Target, a bacterial transcriptional regulator of the XRE family: MKDDIKYKLGRNIKIERIRKDITQEEFAEMIDMSLSYISKLEQGLTSPTALVLFKMSKALALPMEEFFKGIDL

Starting binder, a nanobody (VHH): QVQLQESGGGLVQAGGSLRLSCAASERLRPSYVIGWFRQAPGREREFLAQIFILDGITYYAESVKDRTTISRDNAKNTVYLEMNNLNADDTGIYFCAARRWRFGQPPDEFDYWGQGTQVTVSS

Folding the sequences together gives this model.
């Protein structure tokens, strides 16, 4: 249960990035993060700050709530 | 690096229209922003329009907004500029340019430029 939210969030971010046909390297460059950070985030090994979520939302042209779709508690 | 090639220039009568093409050497990645510029003799290069490849959102310079359309055909790796009701002041070299989208970066500098295509409007 406790790391389930980070895993689901990372998976949703990965799905939305792939739907937009953006590589992890491109995504990292767009939001000024390392490739390692994007990889860890999508695997659920870390969680983003609110600012990083905002940057991702702008980079993918998506409302921030799309990253949380299907995440229930 | 992406390379850009403009085409569709030439001699056009006043009151007529132009349709320019900007063909990219590789697939235009969703992270690209493509712009059109022009440079009249003795003047500085002027922004005309840009399009965000990711979502197709467009922006136009106010001076040409009413008669200009920028569009894309992703299957052909091509961005188009259409401009109607041409006059002599529209004479110049038209360039397409590309930049990558980055959060918080001002959109004032394009990294990759085509060679340009001459448009001449006869009066």
């Amino acid at each position: 249960m406790k790391d389930d939210i980070k895993y689901k969030l990372g998976r949703n971010i990965k799905i939305e990035r792939i739907r937009k046909d953006i590589t992890q390297e491109e995504f990292a460059e767009m939001i000024d993060m390392s490739l390692s950070y994007i990889s860890k985030l999508e695997q659920g090994l870390t969680s983003p700050t609110a600012l990083v979520l905002f940057k991702m939302s702008k980079a993918l042209a998506l409302p921030m709530e799309e990253f949380f779709k299907g995440i229930d508690l | 690096q992406v390379q850009l090639q403009e085409s569709g220039g030439g001699l056009v009568q006043a009151g007529g229209s132009l349709r320019l093409s900007c063909a990219a050497s590789e697939r235009l990645r969703p992270s690209y922003v493509i712009g059109w510029f022009r440079q009249a003799p003795g003047r500085e290069r002027e922004f005309l329009a840009q399009i965000f490849i990711l979502d197709g959102i467009t922006y136009y310079a106010e001076s040409v907004k009413d008669r200009t359309t920028i569009s894309r055909d992703n299957a052909k790796n091509t961005v188009y500029l259409e401009m109607n009701n041409l006059n002599a002041d529209d004479t110049g070299i038209y360039f397409c340019a590309a930049r990558r989208w980055r959060f918080g970066q001002p959109p004032d500098e394009f990294d990759y430029w085509g060679q340009g295509t001459q448009v001449t409007v006869s009066s």

The site comprised the target's helical residues Lys20, Glu26, Glu29, Met30, Phe54, Lys55, Lys58, Ala59 and Leu60, and its loop residues Asp21, Ile22, Thr23 and Ala61. It offered a cluster of acidic side chains beside a largely nonpolar patch bordered by lysines. Residues are numbered sequentially along each chain, not by an antibody scheme.

All structures and binding effects described here were computed, not measured, and may be mistaken. Each trial applied one or more swaps to the baseline, the best design up to that point.

## Trial 1: W101I

W101I, in CDR3, made predicted affinity much lower. Trp101 had lain against the target's Met30, Lys58 and Ala59, whereas isoleucine reached only Met30. The binder's Arg100 gained a salt bridge to target Glu29, but this apparently could not make up for losing the broad indole ring.

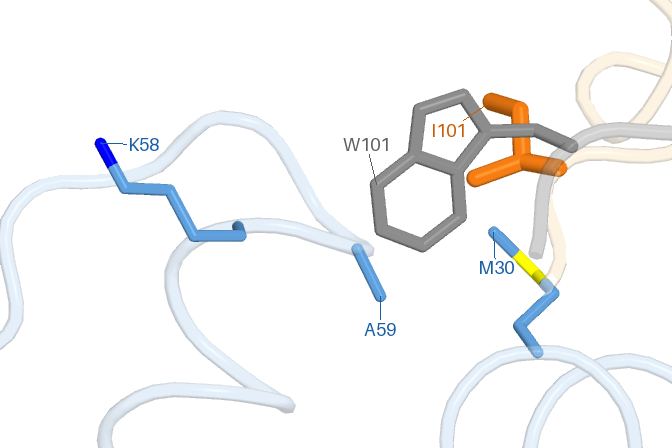
W101I beside target Met30, Lys58 and Ala59, with the old side chain gray, the new one orange and target residues blue. Here and below, any dashes link polar atoms that lie close in one sampled model; the text counts only contacts that most of the models share.

## Trial 2: R27G and F103Y

Together, R27G in CDR1 and F103Y in CDR3 left predicted affinity about the same, and neither was kept. Glycine gave up Arg27's salt bridge to target Asp21. Tyrosine preserved Phe103's backbone hydrogen bond with target Met30 and its packing against target Phe54, Lys55 and Lys58. New contacts from the binder's Ser31 to target Glu26, and from its Leu54 to target Ile22, brought no net gain.

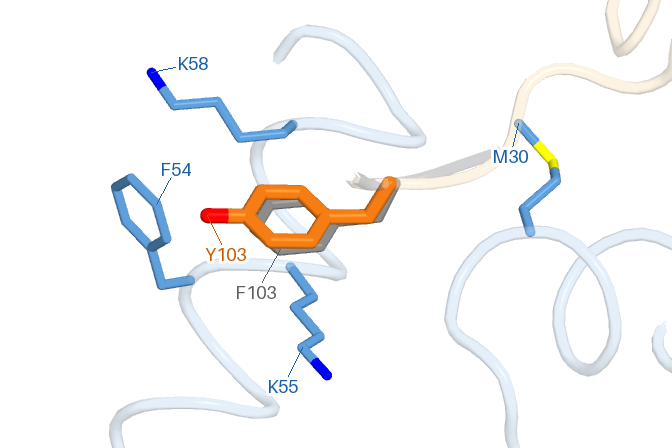
F103Y with target Met30, Phe54, Lys55 and Lys58.

## Trial 3: R27T

With R27T alone, the design was predicted to bind about as well as the baseline, which stood. Threonine made no lasting contact with the target, suggesting that the lost salt bridge to Asp21 had contributed little.

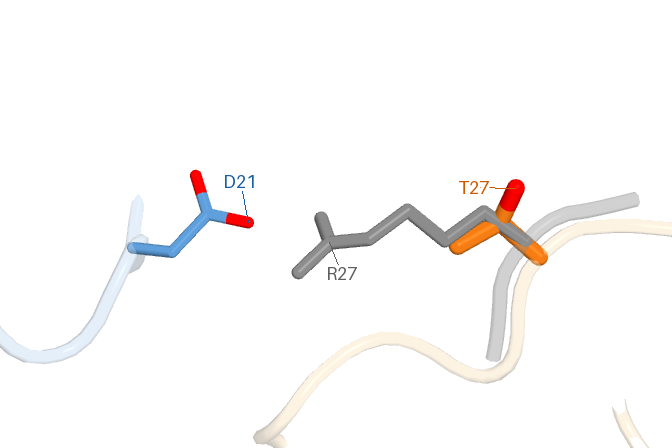
R27T near target Asp21.

## Trial 4: D55W

The modelled interface deteriorated sharply with D55W, in CDR2. Asp55 had only grazed target Ala61, and with tryptophan the binder could not be placed reliably. The large ring may not have fitted, or the loop may have needed aspartate, but the contacts did not settle the cause.

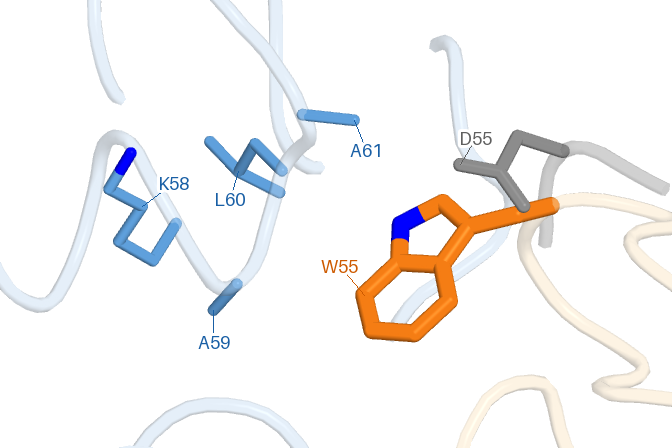
D55W with target Lys58, Ala59, Leu60 and Ala61.

## Trial 5: R100Y and R102I

The CDR3 pair R100Y and R102I was predicted to bind far worse. Arg100 had formed a salt bridge with target Glu26, while Arg102 had rested against target Glu29 and paired with its charge. Without them, no dependable binding arrangement emerged. Removing positive charge opposite these glutamates was a plausible cause, although the two swaps could not be judged separately.

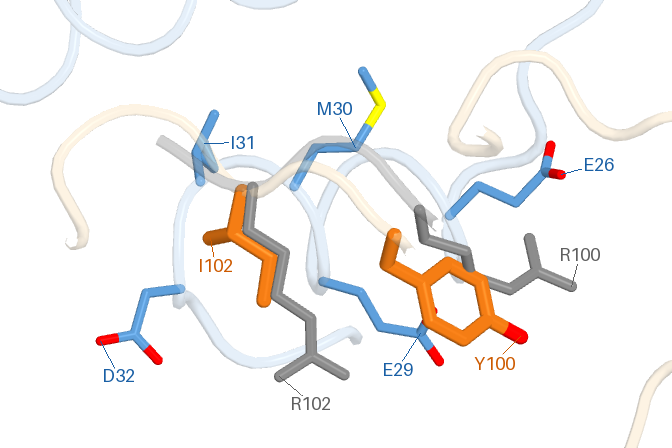
R100Y and R102I with target Glu26, Glu29, Met30, Ile31 and Asp32.

## Trial 6: L54H

Predicted affinity fell steeply with L54H, in CDR2. Leucine had nestled against the target's Lys20 and Leu60. Histidine kept Leu60 and hydrogen-bonded to the backbone of target Ala59, but lost Lys20. Contacts gained by the binder's Pro30, Ser31 and Arg100 did not rescue the design, so this spot seemed to suit a greasy side chain better than a polar ring.

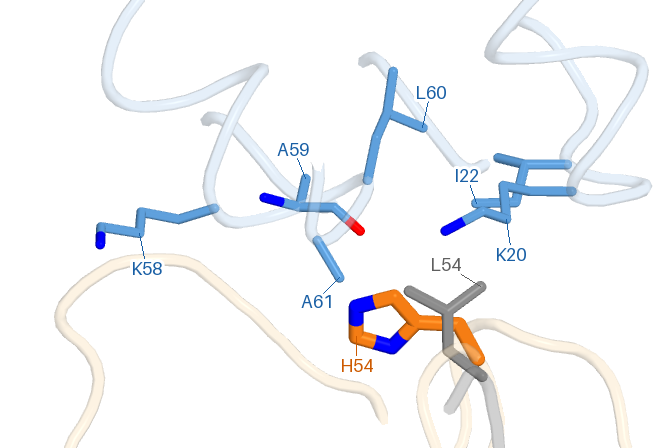
L54H among target Lys20, Ile22, Lys58, Ala59, Leu60 and Ala61.

## Trial 7: S31N

S31N, in CDR1, improved the modelled interface and was carried into a new baseline. Serine had touched target Met30, and the longer asparagine lay against Glu26 as well. The binder's Leu54 also reached target Ile22, while its Arg100 moved from target Glu26 to Glu29. Similar neighbouring contacts had arisen in earlier trials without benefit, so asparagine's fuller fit was the likelier explanation.

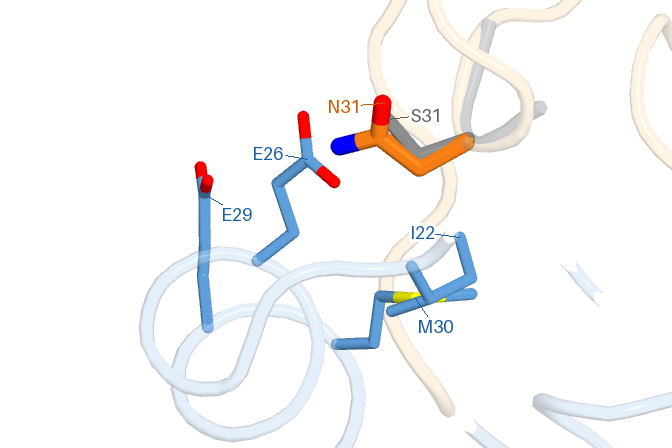
S31N with target Ile22, Glu26, Glu29 and Met30.

## Trial 8: R29H

After R29H, in CDR1, the design was predicted to bind much worse. Arg29 had formed salt bridges with the target's Asp21 and Glu26 and a hydrogen bond to the Asp21 backbone. With histidine, the binder's position became uncertain. Being shorter and mostly uncharged, histidine probably could not span these acidic groups.

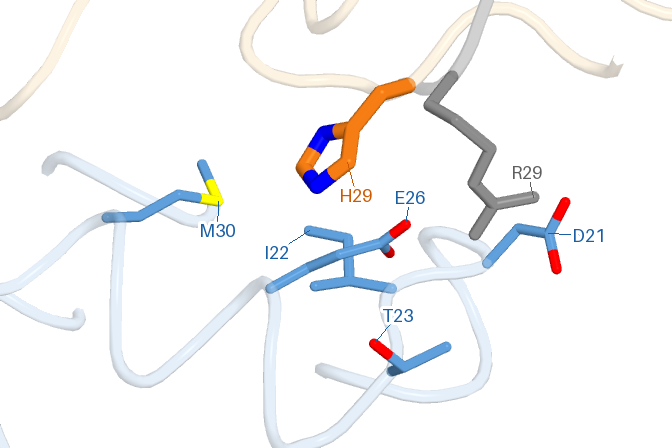
R29H with target Asp21, Ile22, Thr23, Glu26 and Met30.

## Trial 9: R99K

R99K, in CDR3, made no appreciable difference to predicted affinity and was not adopted. Neither residue held a steady contact with the target, and the swap preserved the positive charge.

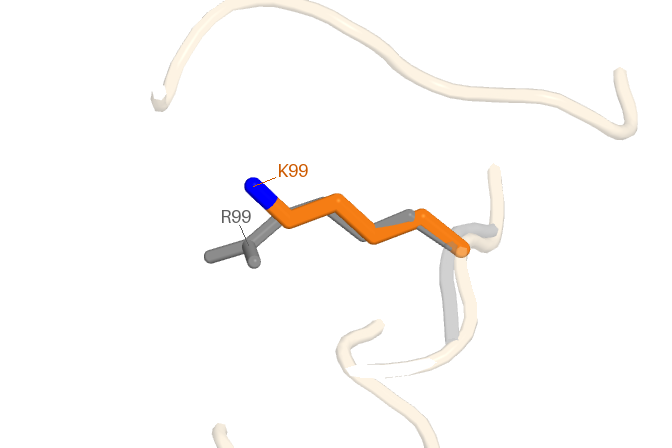
R99K, with no target residue near enough to be drawn.

## Trial 10: F52R and I57S

Predicted affinity was higher with F52R and I57S, both in CDR2, and the pair joined S31N in the baseline. Phe52 had made no stable contact, but arginine hydrogen-bonded to the backbone of target Lys58 and Ala59. Carbonyl groups near the end of a helix are often free to accept such bonds. Position 57 stayed clear of the target before and after. The new bonds offered a plausible explanation, although neither swap was tested alone.

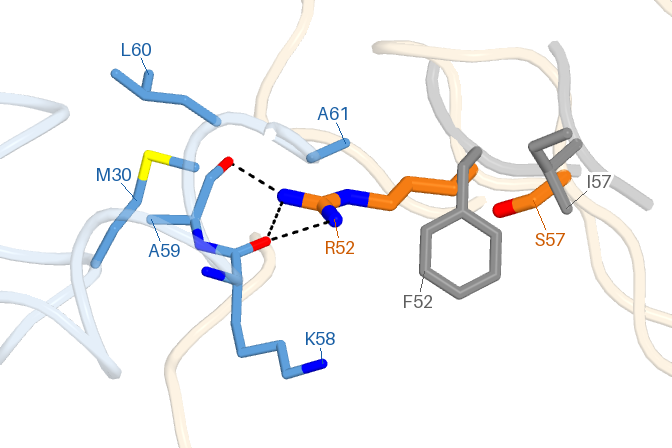
F52R and I57S with target Met30, Lys58, Ala59, Leu60 and Ala61.

## Trial 11: P30K

The modelled interface was essentially unchanged by P30K, in CDR1, so proline stayed. Lysine lay against the target's Asp21 and Ile22, as proline had in this baseline, and its charge produced no salt bridge. The rigid proline ring appeared dispensable.

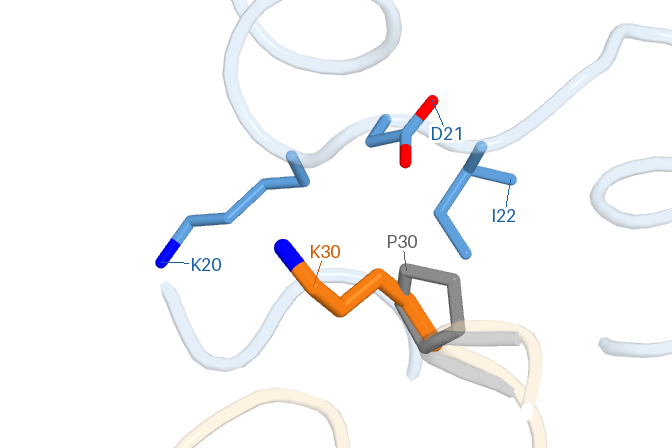
P30K beside target Lys20, Asp21 and Ile22.

## Trial 12: R29F and R52Y

Combining R29F with R52Y gave a design predicted to bind far worse. Phenylalanine lost Arg29's hold on target Asp21 and Glu26. Tyrosine kept a hydrogen bond to the target backbone at Ala59 but not at Lys58, and the binder's Arg100 no longer rested against target Glu29. Given the R29H result, losing Arg29 might have been enough, leaving the cost of Tyr52 unknown.

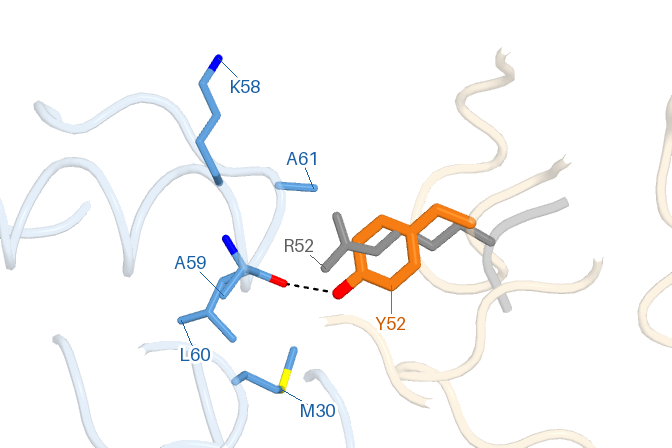
R52Y with target Met30, Lys58, Ala59, Leu60 and Ala61.

## Trial 13: R27N

R27N left predicted affinity roughly level, and the baseline was retained. Like glycine and threonine, asparagine dropped the salt bridge to target Asp21 and made no steady contact in its place. Perhaps the bridge mattered little because the binder's Arg29 already engaged the same aspartate.

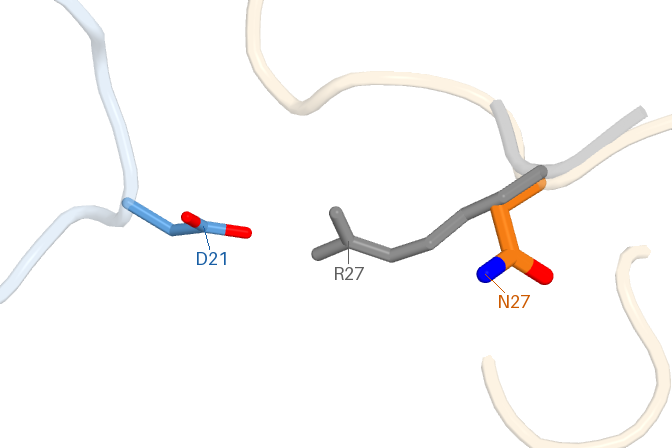
R27N near target Asp21.

## Trial 14: R29L and F103W

With R29L and F103W, the modelled interface deteriorated markedly. Leucine only brushed target Glu26 and could not reproduce arginine's polar bonds, while the binder's Pro30 and Leu54 both lost target Ile22. Tryptophan retained Phe103's contacts with the target's Met30, Phe54, Lys55 and Lys58. This pointed to position 29, although a penalty from the larger ring could not be excluded.

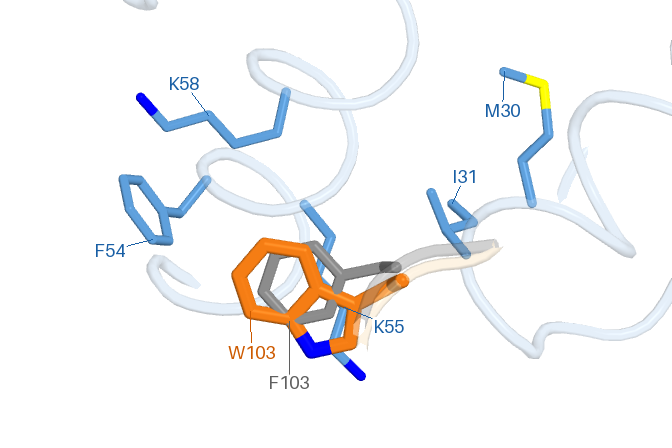
F103W with target Met30, Ile31, Phe54, Lys55 and Lys58.

## Trial 15: R29Y

R29Y on its own made predicted affinity far lower. Tyrosine formed no persistent contact where arginine had bridged target Asp21 and Glu26, and the binder's Leu54 slipped away from target Ile22. A large side chain able to hydrogen-bond was not enough, which implied a need for arginine's charge and reach.

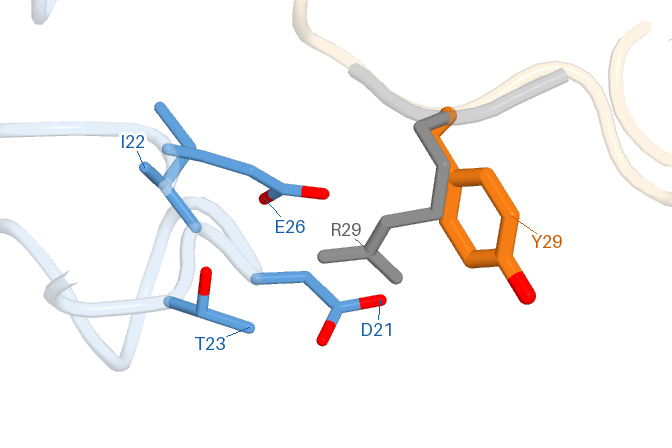
R29Y with target Asp21, Ile22, Thr23 and Glu26.

## Trial 16: P30R

The P30R design was predicted to bind much as the baseline did, and the swap was set aside. Arginine kept proline's contacts with target Asp21 and Ile22, and also lay along Lys20 and hydrogen-bonded to its backbone. The contacts did not explain why these additions brought no gain.

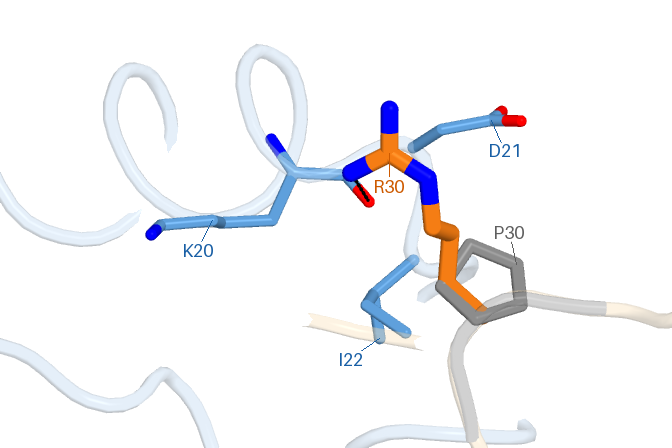
P30R beside target Lys20, Asp21 and Ile22.

## Trial 17: R27K

Predicted affinity held steady with R27K, and the baseline remained. Lysine preserved the salt bridge to target Asp21, yet fared like the residues that had lost it, consistent with a minor role for that bridge.

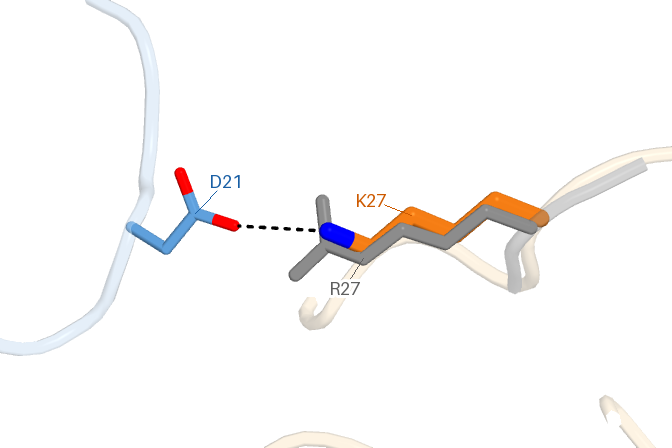
R27K near target Asp21.

## The resulting design and the target's preferences

The best design carried S31N, F52R and I57S. It was predicted to bind far better than the starting nanobody, and its interface was modelled with confidence.

Its sequence: QVQLQESGGGLVQAGGSLRLSCAASERLRPNYVIGWFRQAPGREREFLAQIRILDGSTYYAESVKDRTTISRDNAKNTVYLEMNNLNADDTGIYFCAARRWRFGQPPDEFDYWGQGTQVTVSS

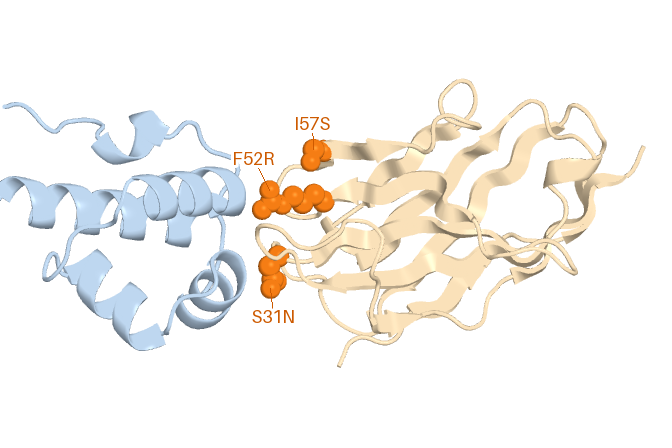
The final complex, with the target pale blue, the binder pale orange and the side chains changed from the start as orange spheres.

The predictions favored positive charge opposite the target's acidic cluster. The clearest case was the binder's Arg29, spanning target Asp21 and Glu26: every design with histidine, phenylalanine, leucine or tyrosine there fared far worse. Arg100 and Arg102, both paired with target Glu29 in the best design, appeared important at least jointly. Asparagine was preferred to serine at binder position 31, against target Glu26 and Met30.

On the less polar surface, the predictions favored the broad ring of Trp101 over the target's Met30, Lys58 and Ala59, and the aliphatic Leu54 against its Lys20, Ile22 and Leu60. Binder position 103 covered target Phe54, Lys55 and Lys58 with each aromatic residue tried, though no other type was tested. Arg52, introduced together with Ser57, supplied hydrogen bonds to the target backbone at Lys58 and Ala59.

Binder positions 27, 30 and 99 tolerated the swaps tried without benefiting from them. The changes to avoid, on these predictions, were replacing Arg29, removing Arg100 and Arg102 together, shrinking Trp101 to isoleucine, and introducing a polar ring at position 54 or a bulky one at position 55.